Client: The target is an EthD domain-containing protein from bacteria, and the binder is a nanobody. Here are the two starting sequences.
Target: MFTIRATYIPKDDMYFDKEYYVTHHLPLAKKLLSGHVNYIKLYAEFGTRVMMSENEFRSPGVFVLLVNSKTDVDDFNAFRTSDDVKPLRDDIKNYTNCVPEWTVAEVVM
Starting nanobody: QVQLQESGGGLVQAGGSLRLSCAASGTTISTYGLGWYRQAPGKERELVAGINTIGRTYYADSVKSRFTISRDNAKNTVYLQMNSLKPEDTAVYYCAAFDSSEDFRQYWGQGTQVTVSS

Predicted complex (target, then binder):
């Protein structure tokens, strides 16, 4: 299994509209991923911080996709580099001025 | 080439009002996330108000209920109505336009000074 993550990188003049993200962007993501990527879980995390004494802020928002196989990761990469992703990318300016960083990791359970 | 020009800044007494305007040229603003930012001397620049492509607005807590952002796509202009002004609102105010379609680009105006006296 693999997790695919978009982590929004914080900056001093950032904003992140959580309500818009939950009510508009996530439903749009589910709709556009349908038929392109098979996923086990799709969720978001907000207000990521270090659990140490400083509680350093890491990200206003994180998108997470849990997929079954490397093939599903490849399908997501194909979607993300295609024209089909454009409505989702264009919507980013509607809830944040932050830029997402994409990562992938293997999951062992 | 996107160009943004702010106007409407000046000196005003506490409790007063100002309306800032930001005229855009070289593009249409309808496809941008638009915002007003401010920077006081010796402080980091902060977002004051934002408006997205479908008209949803966002405000910093320090200006909520006092400031109103709006856009007029036909005039290619974004506005900031500032009411009940306080000395702590004193800053240079910047208009900005954000696009996420191709690259993540933010365009800035030159800034307009707002000074609130007690």
How does the starting design sit?

Consultant: Every structure here is a model, and whether an edit helps, hurts or leaves binding alone is also judged by computation, not measured. Numbers run sequentially along each chain, so the nanobody's don't follow a standard antibody scheme.

In the model, CDR3 lies along the target's helix residues R89 to K93 and reaches the nearby strand and loop around N97 to P100. F98 and F104 supply its greasy contacts, while D99 forms a salt bridge with the target's K93. In CDR2, N52 and T53 hold the target's N94, and R56 faces D17, E19 and Y20. From the framework, R45 pairs with the target's D13.

Client: Start with S100 in CDR3. Its side chain hydrogen-bonds to the backbone of the target's R89 and K93 and packs against I92. What does S100V do?

Consultant: It is predicted to bind much more weakly, so the working design stays as it is. The model no longer settles on a confident placement. Valine is similar in size but has no hydroxyl, so the lost hydrogen bonds are the likely reason.

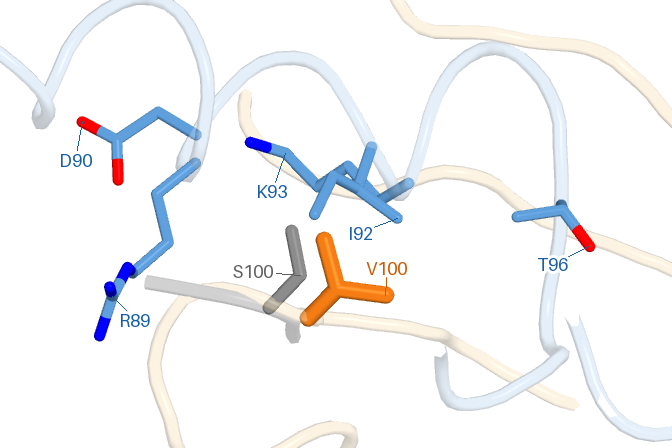
S100V, with the old side chain in gray, the new one in orange and the target's R89, D90, I92, K93 and T96 in blue. Throughout, dashed lines are the polar contacts of just the one model drawn; some don't hold up in repeat predictions, and the text doesn't count them.

Client: Next door is S101, whose backbone hydrogen-bonds to the target's R89. How does S101I fare?

Consultant: It scores below the working design and is not kept. The backbone bond disappears, I101 rests against the target's D90, and the binder's D99 now lies near that same acid. An oily side chain beside a charged one is probably a poor match.

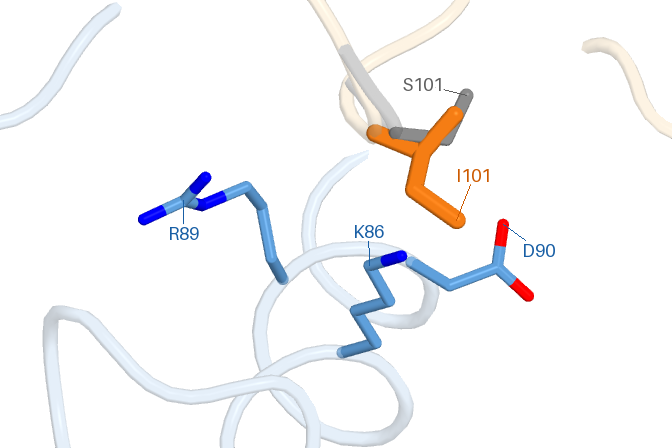
S101I beside the target's K86, R89 and D90.

Client: F98 packs on the target's K93, T96 and N97. F98Y keeps the ring and adds a hydroxyl. What happens?

Consultant: Predicted affinity decreases sharply, and F98 stays. Y98 still packs on K93 and N97 and even gains a side-chain hydrogen bond to the backbone of the target's C98. The contacts therefore don't explain the size of the loss.

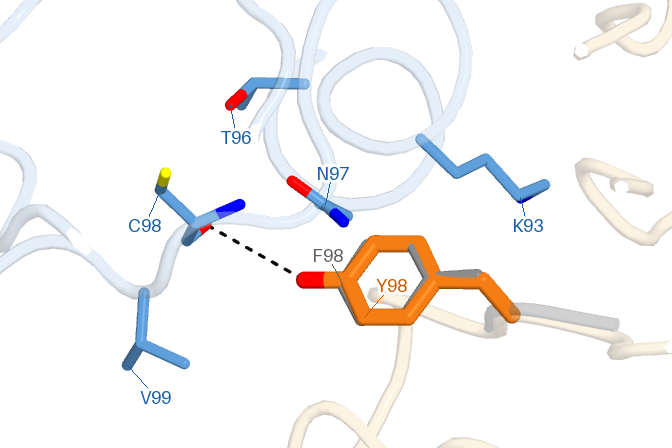
F98Y, drawn with the target's K93, T96, N97, C98 and V99.

Client: In CDR2, N52 packs on the target's N94 and its side chain hydrogen-bonds to that residue's backbone. What about N52S?

Consultant: This edit is predicted to be very harmful, and N52 is retained. No reliable pose emerges for the variant. Serine is polar too, but shorter and without the amide, so it may not replace asparagine's hold on N94.

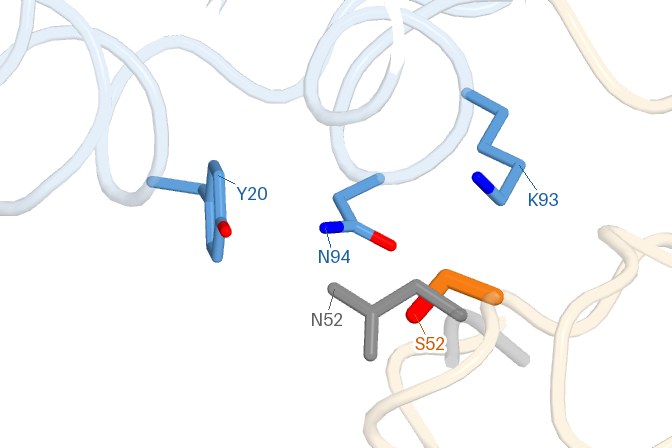
N52S near the target's Y20, K93 and N94.

Client: Back to F98, still packed on the target's K93, T96 and N97. Does a polar side chain work there, as in F98N?

Consultant: F98N is far inferior by the score, and the working design is unchanged. The predicted binding mode becomes uncertain. Asparagine gives up the aromatic surface for a smaller, polar group, which likely costs packing.

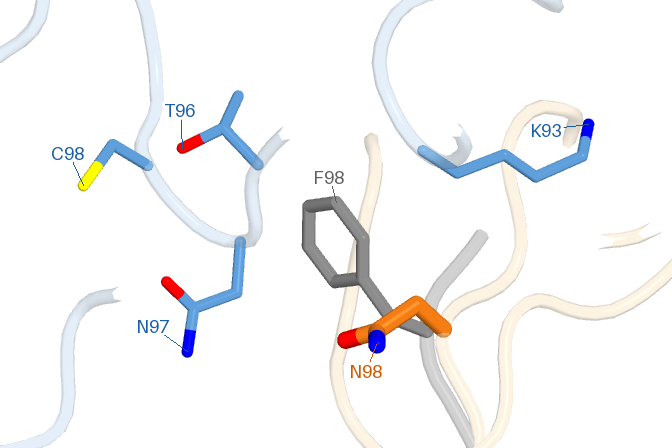
F98N laid onto the earlier design's pose, with the target's K93, T96, N97 and C98.

Client: And F98A, which trims the same contacts back to a small, nonpolar side chain?

Consultant: It too scores far below the working design and is dropped, again without a dependable pose. Alanine isn't polar, so lost bulk is the simpler explanation here.

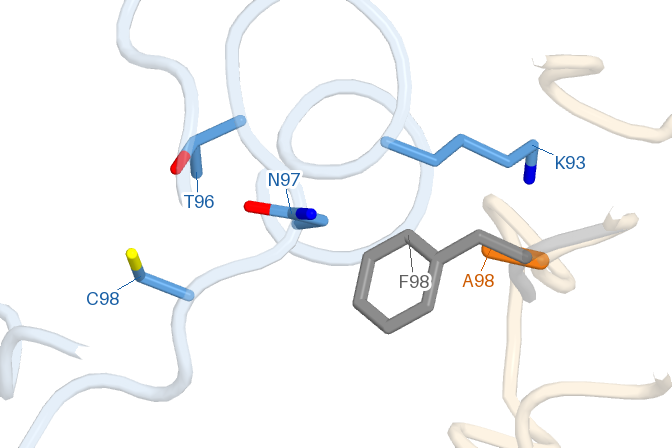
F98A laid onto the earlier design's pose, with the target's K93, T96, N97 and C98.

Client: R56 in CDR2 forms salt bridges with the target's D17 and E19 and packs on both, as well as on Y20. R56W removes the positive charge. What is the result?

Consultant: The edit is predicted to bind more tightly, so W56 joins the working design. W56 hydrogen-bonds to the target's D17 and packs on E19, Y20 and H24. Its broad aromatic surface probably more than repays the lost charge pairing. Contacts shift elsewhere too: the binder's Y37 gains a hydrogen bond to the backbone of the target's D13, while Y58 leaves Y15.

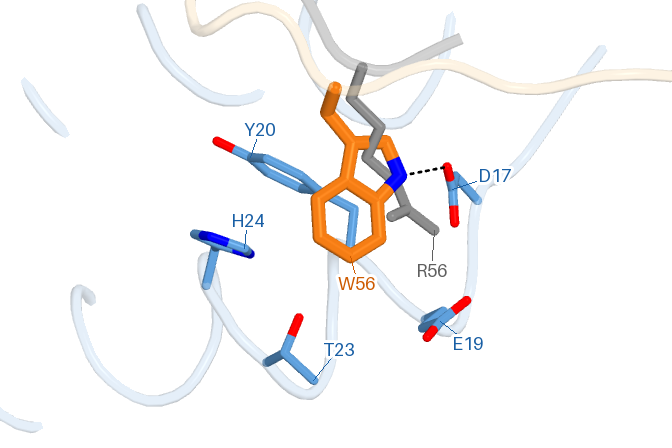
R56W with the target's D17, E19, Y20, T23 and H24.

Client: With W56 in place, F104 packs on the target's R89, I92, V99 and P100. What does F104I do?

Consultant: It is inferior by the score, and F104 remains. I104 touches only the target's V99, and hydrogen bonds from T31 and S101 vanish. The smaller side chain seems to cover too little of the surface in this setting.

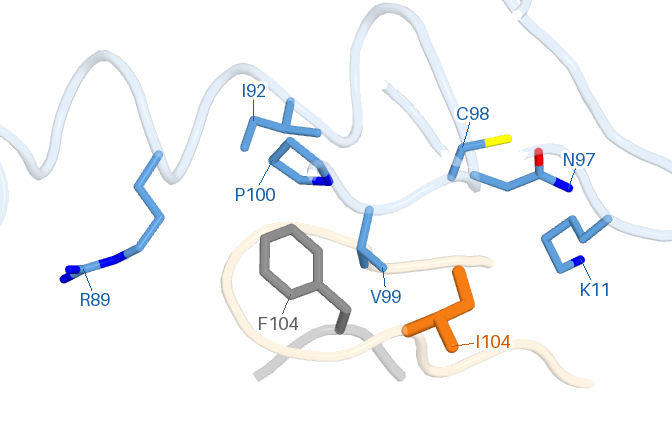
F104I among the target's K11, R89, I92, N97, C98, V99 and P100.

Client: S101 now has side-chain hydrogen bonds to the target's D90 and K93 besides its backbone bond to R89. How does S101I do in this context?

Consultant: It is predicted to be harmful, and S101 stays. The backbone bond to R89 survives this time, but I101 merely packs on D90, and the salt bridge between the binder's R45 and the target's D13 is lost. Isoleucine can't make the side-chain hydrogen bonds, a likely part of the cost.

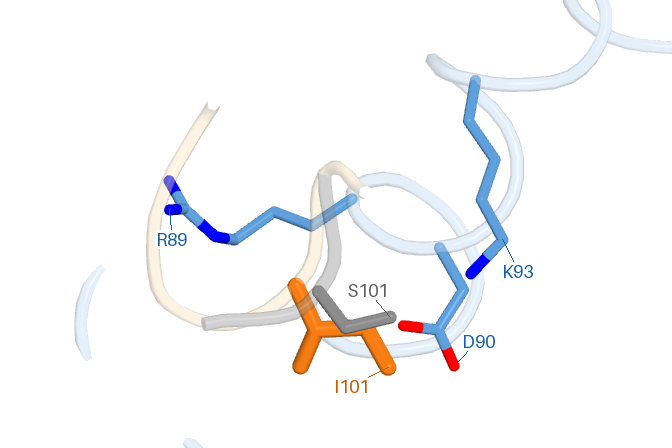
S101I near the target's R89, D90 and K93.

Client: G33 in CDR1 has only slight contact with the target's K93. What does one added methyl do, in G33A?

Consultant: Predicted affinity increases, and A33 is carried forward alongside W56. A33 packs on K93, so a little extra surface is the probable benefit. That comes despite lost hydrogen bonds from Y37 to the target's N97 and from S101 to D90 and K93.

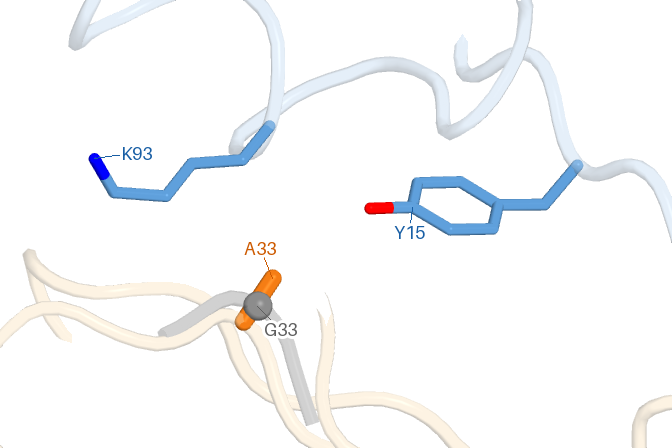
G33A with the target's Y15 and K93.

Client: The working design now has A33 and W56, and F104 packs on the target's I92, V99 and P100. What does F104I do here?

Consultant: Here it scores above the working design, so I104 is kept. I104 packs on the target's I92, N97 and V99, F98 moves from K93 to Y15, and Q106 gains a hydrogen bond to K11. The same edit lost before A33 was present, so its value seems to depend on its surroundings; isoleucine's fuller contact this time may be why.

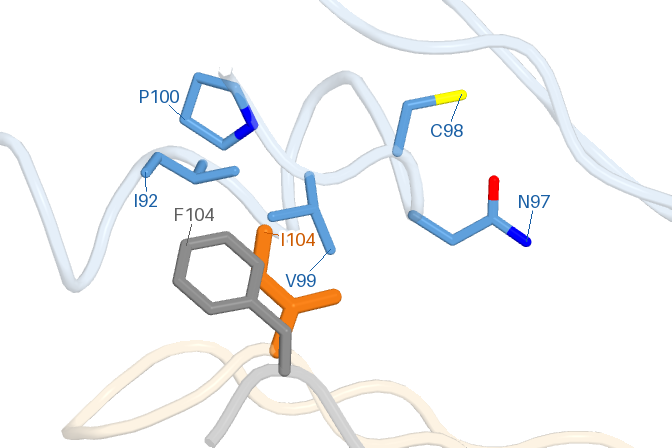
F104I with the target's I92, N97, C98, V99 and P100.

Client: T31 in CDR1 makes only faint contact with the target's K93. What about T31S?

Consultant: It is predicted to be harmless, roughly level with the working design, which keeps T31. The backbone of S31 hydrogen-bonds to K93, with no clear gain in the score. Both side chains are small and carry a hydroxyl, so a similar result is unsurprising.

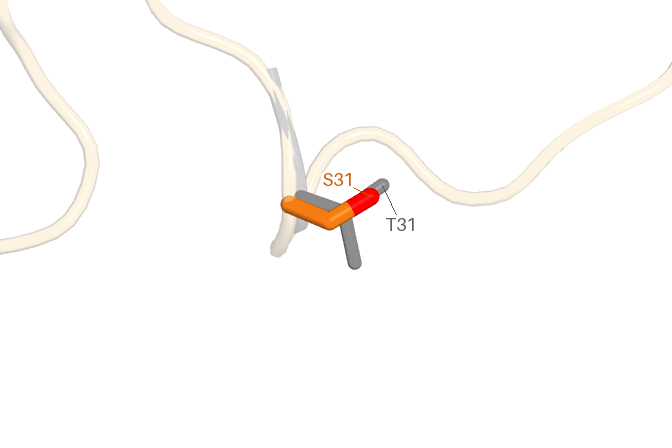
T31S, with no target residue close enough to be drawn.

Client: S100 now hydrogen-bonds through its side chain to the backbone of the target's R89, D90 and K93, and packs on I92 and K93. Could an acid serve, as in S100D?

Consultant: S100D is predicted to bind far more weakly and isn't adopted. Only loose contact with R89, D90 and K93 remains. K93 might welcome an acid, but D90 and D91 are also close, so repulsion between like charges is a plausible cause.

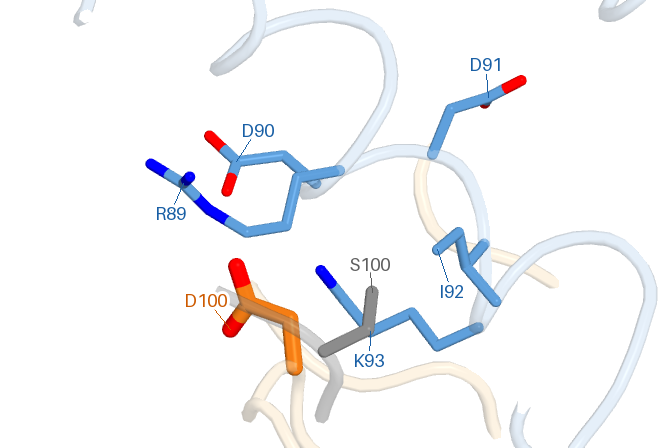
S100D near the target's R89, D90, D91, I92 and K93.

Client: W56 hydrogen-bonds to the target's D17 and packs on E19, Y20 and H24. What does W56T do?

Consultant: Predicted affinity falls steeply, so W56 stays. T56 only grazes the target's D17 and Y20, and the salt bridge between the binder's R45 and D13 is gone. Threonine is probably too small to fill this site.

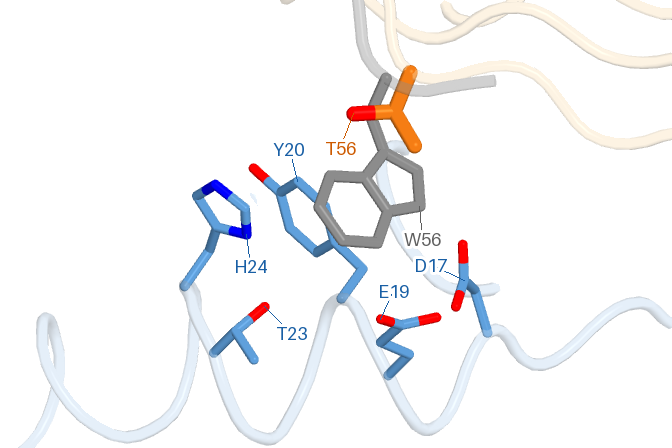
W56T with the target's D17, E19, Y20, T23 and H24.

Client: Q106 in CDR3 hydrogen-bonds to the target's K11 and N97. And Q106P?

Consultant: By the score it is far inferior, and Q106 remains. The model gives no trustworthy placement. Proline lacks the polar amide that glutamine offers to K11 and N97, a likely reason for the loss.

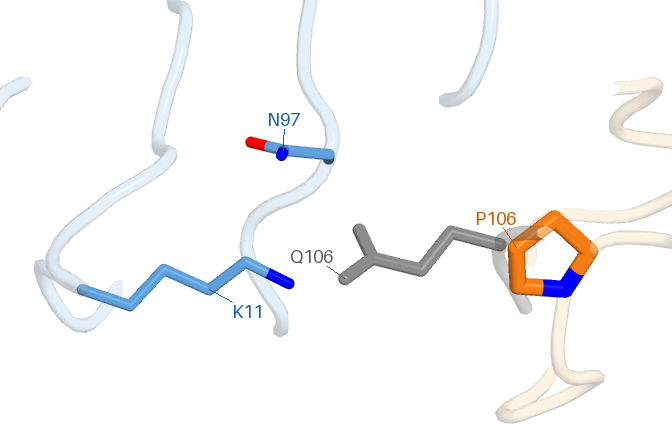
Q106P beside the target's K11 and N97.

Client: Y32 in CDR1 comes only lightly near the target's K93. What does a positive charge do, in Y32R?

Consultant: It is predicted to be very harmful, and Y32 is kept. R32 touches K93 no better, S100 loses its hydrogen bonds to the backbone of R89 and D90, and I104 comes away from I92. Placing a second positive charge near K93 probably disturbs the fit.

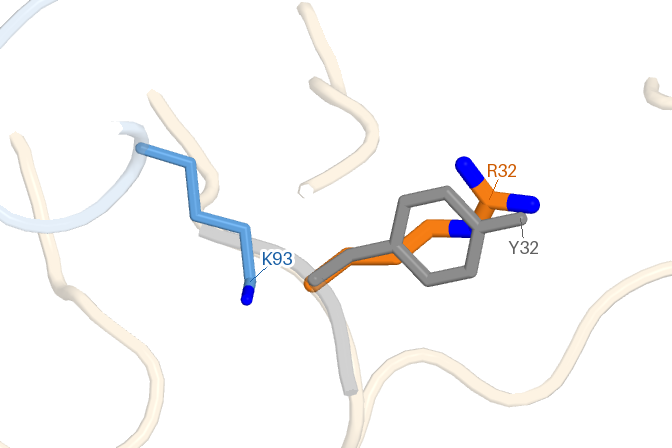
Y32R near the target's K93.

Client: F98 now packs on the target's Y15 and N97. Does F98Y suit this new arrangement?

Consultant: No, it scores far below the working design, and F98 is retained. Y98 packs on the same two residues, so the listed contacts again leave the loss unexplained.

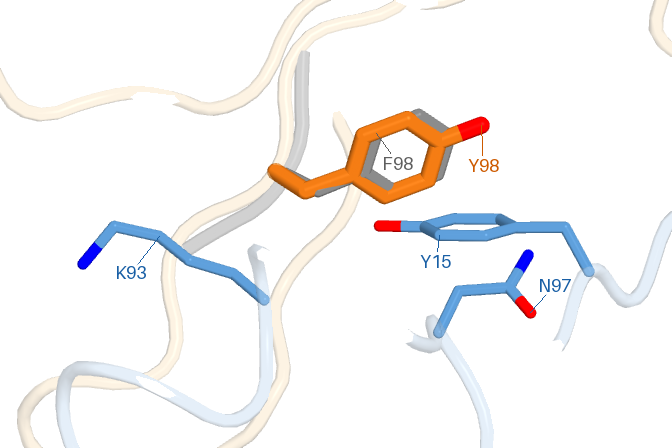
F98Y with the target's Y15, K93 and N97.

Client: W56 still hydrogen-bonds to the target's D17 and packs on E19, Y20 and H24. Is another aromatic enough, as in W56Y?

Consultant: W56Y is predicted to bind more weakly, and W56 stays. Y56 packs on Y20 and H24 and hydrogen-bonds to T23 and H24, but it gives up D17 and E19. Tyrosine's smaller ring system likely covers less of the site.

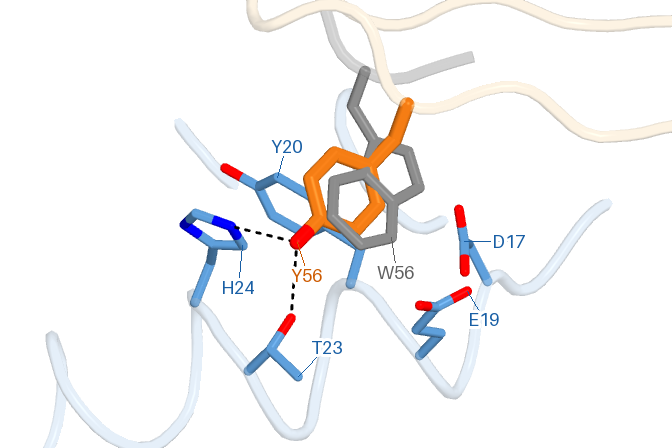
W56Y among the target's D17, E19, Y20, T23 and H24.

Client: Which design is the overall best?

Consultant: It is the one carrying G33A, R56W and F104I, predicted to bind far more tightly than the starting design.
Final nanobody: QVQLQESGGGLVQAGGSLRLSCAASGTTISTYALGWYRQAPGKERELVAGINTIGWTYYADSVKSRFTISRDNAKNTVYLQMNSLKPEDTAVYYCAAFDSSEDIRQYWGQGTQVTVSS

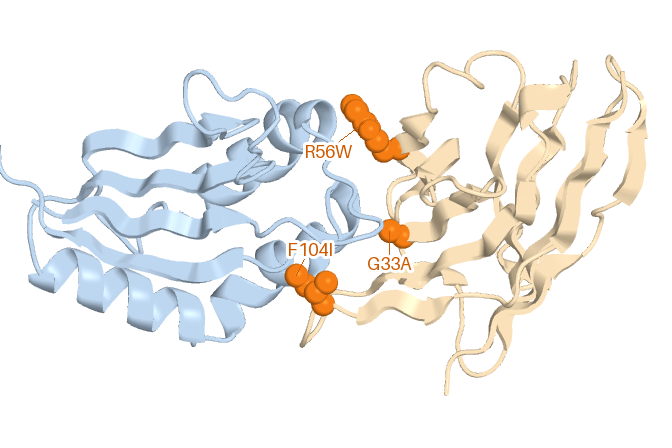
The whole final complex, with the target in pale blue, the nanobody in pale orange, and A33, W56 and I104 as orange spheres.

Client: So what does this target want from a binder?

Consultant: The predictions favor a broad aromatic at 56, facing the target's D17, E19, Y20 and H24: tryptophan outscores arginine, tyrosine and threonine there. Position 98 favors phenylalanine; alanine, asparagine and tyrosine all score far worse, though tyrosine's failure is unexplained.

Along the target's R89 to K93 helix, small hydroxyl side chains do best. S100 tolerates neither valine nor aspartate, and S101 loses to isoleucine in both settings tried. N52 and Q106 each appear to need their amide, for N94 and for K11 and N97 respectively, though only one replacement was tried at each.

Position 104 wants a greasy side chain, but the choice depends on context: isoleucine loses to phenylalanine with G33 and wins with A33. At 33, a small methyl against K93 helps, while at 31 serine and threonine score alike.

The things to avoid are added positive charge near K93, as in Y32R, an acid close to D90 and D91, and small side chains at 56 or 98. The pairings of R45 with the target's D13 and of D99 with K93 look worth keeping, but no edit tests either directly.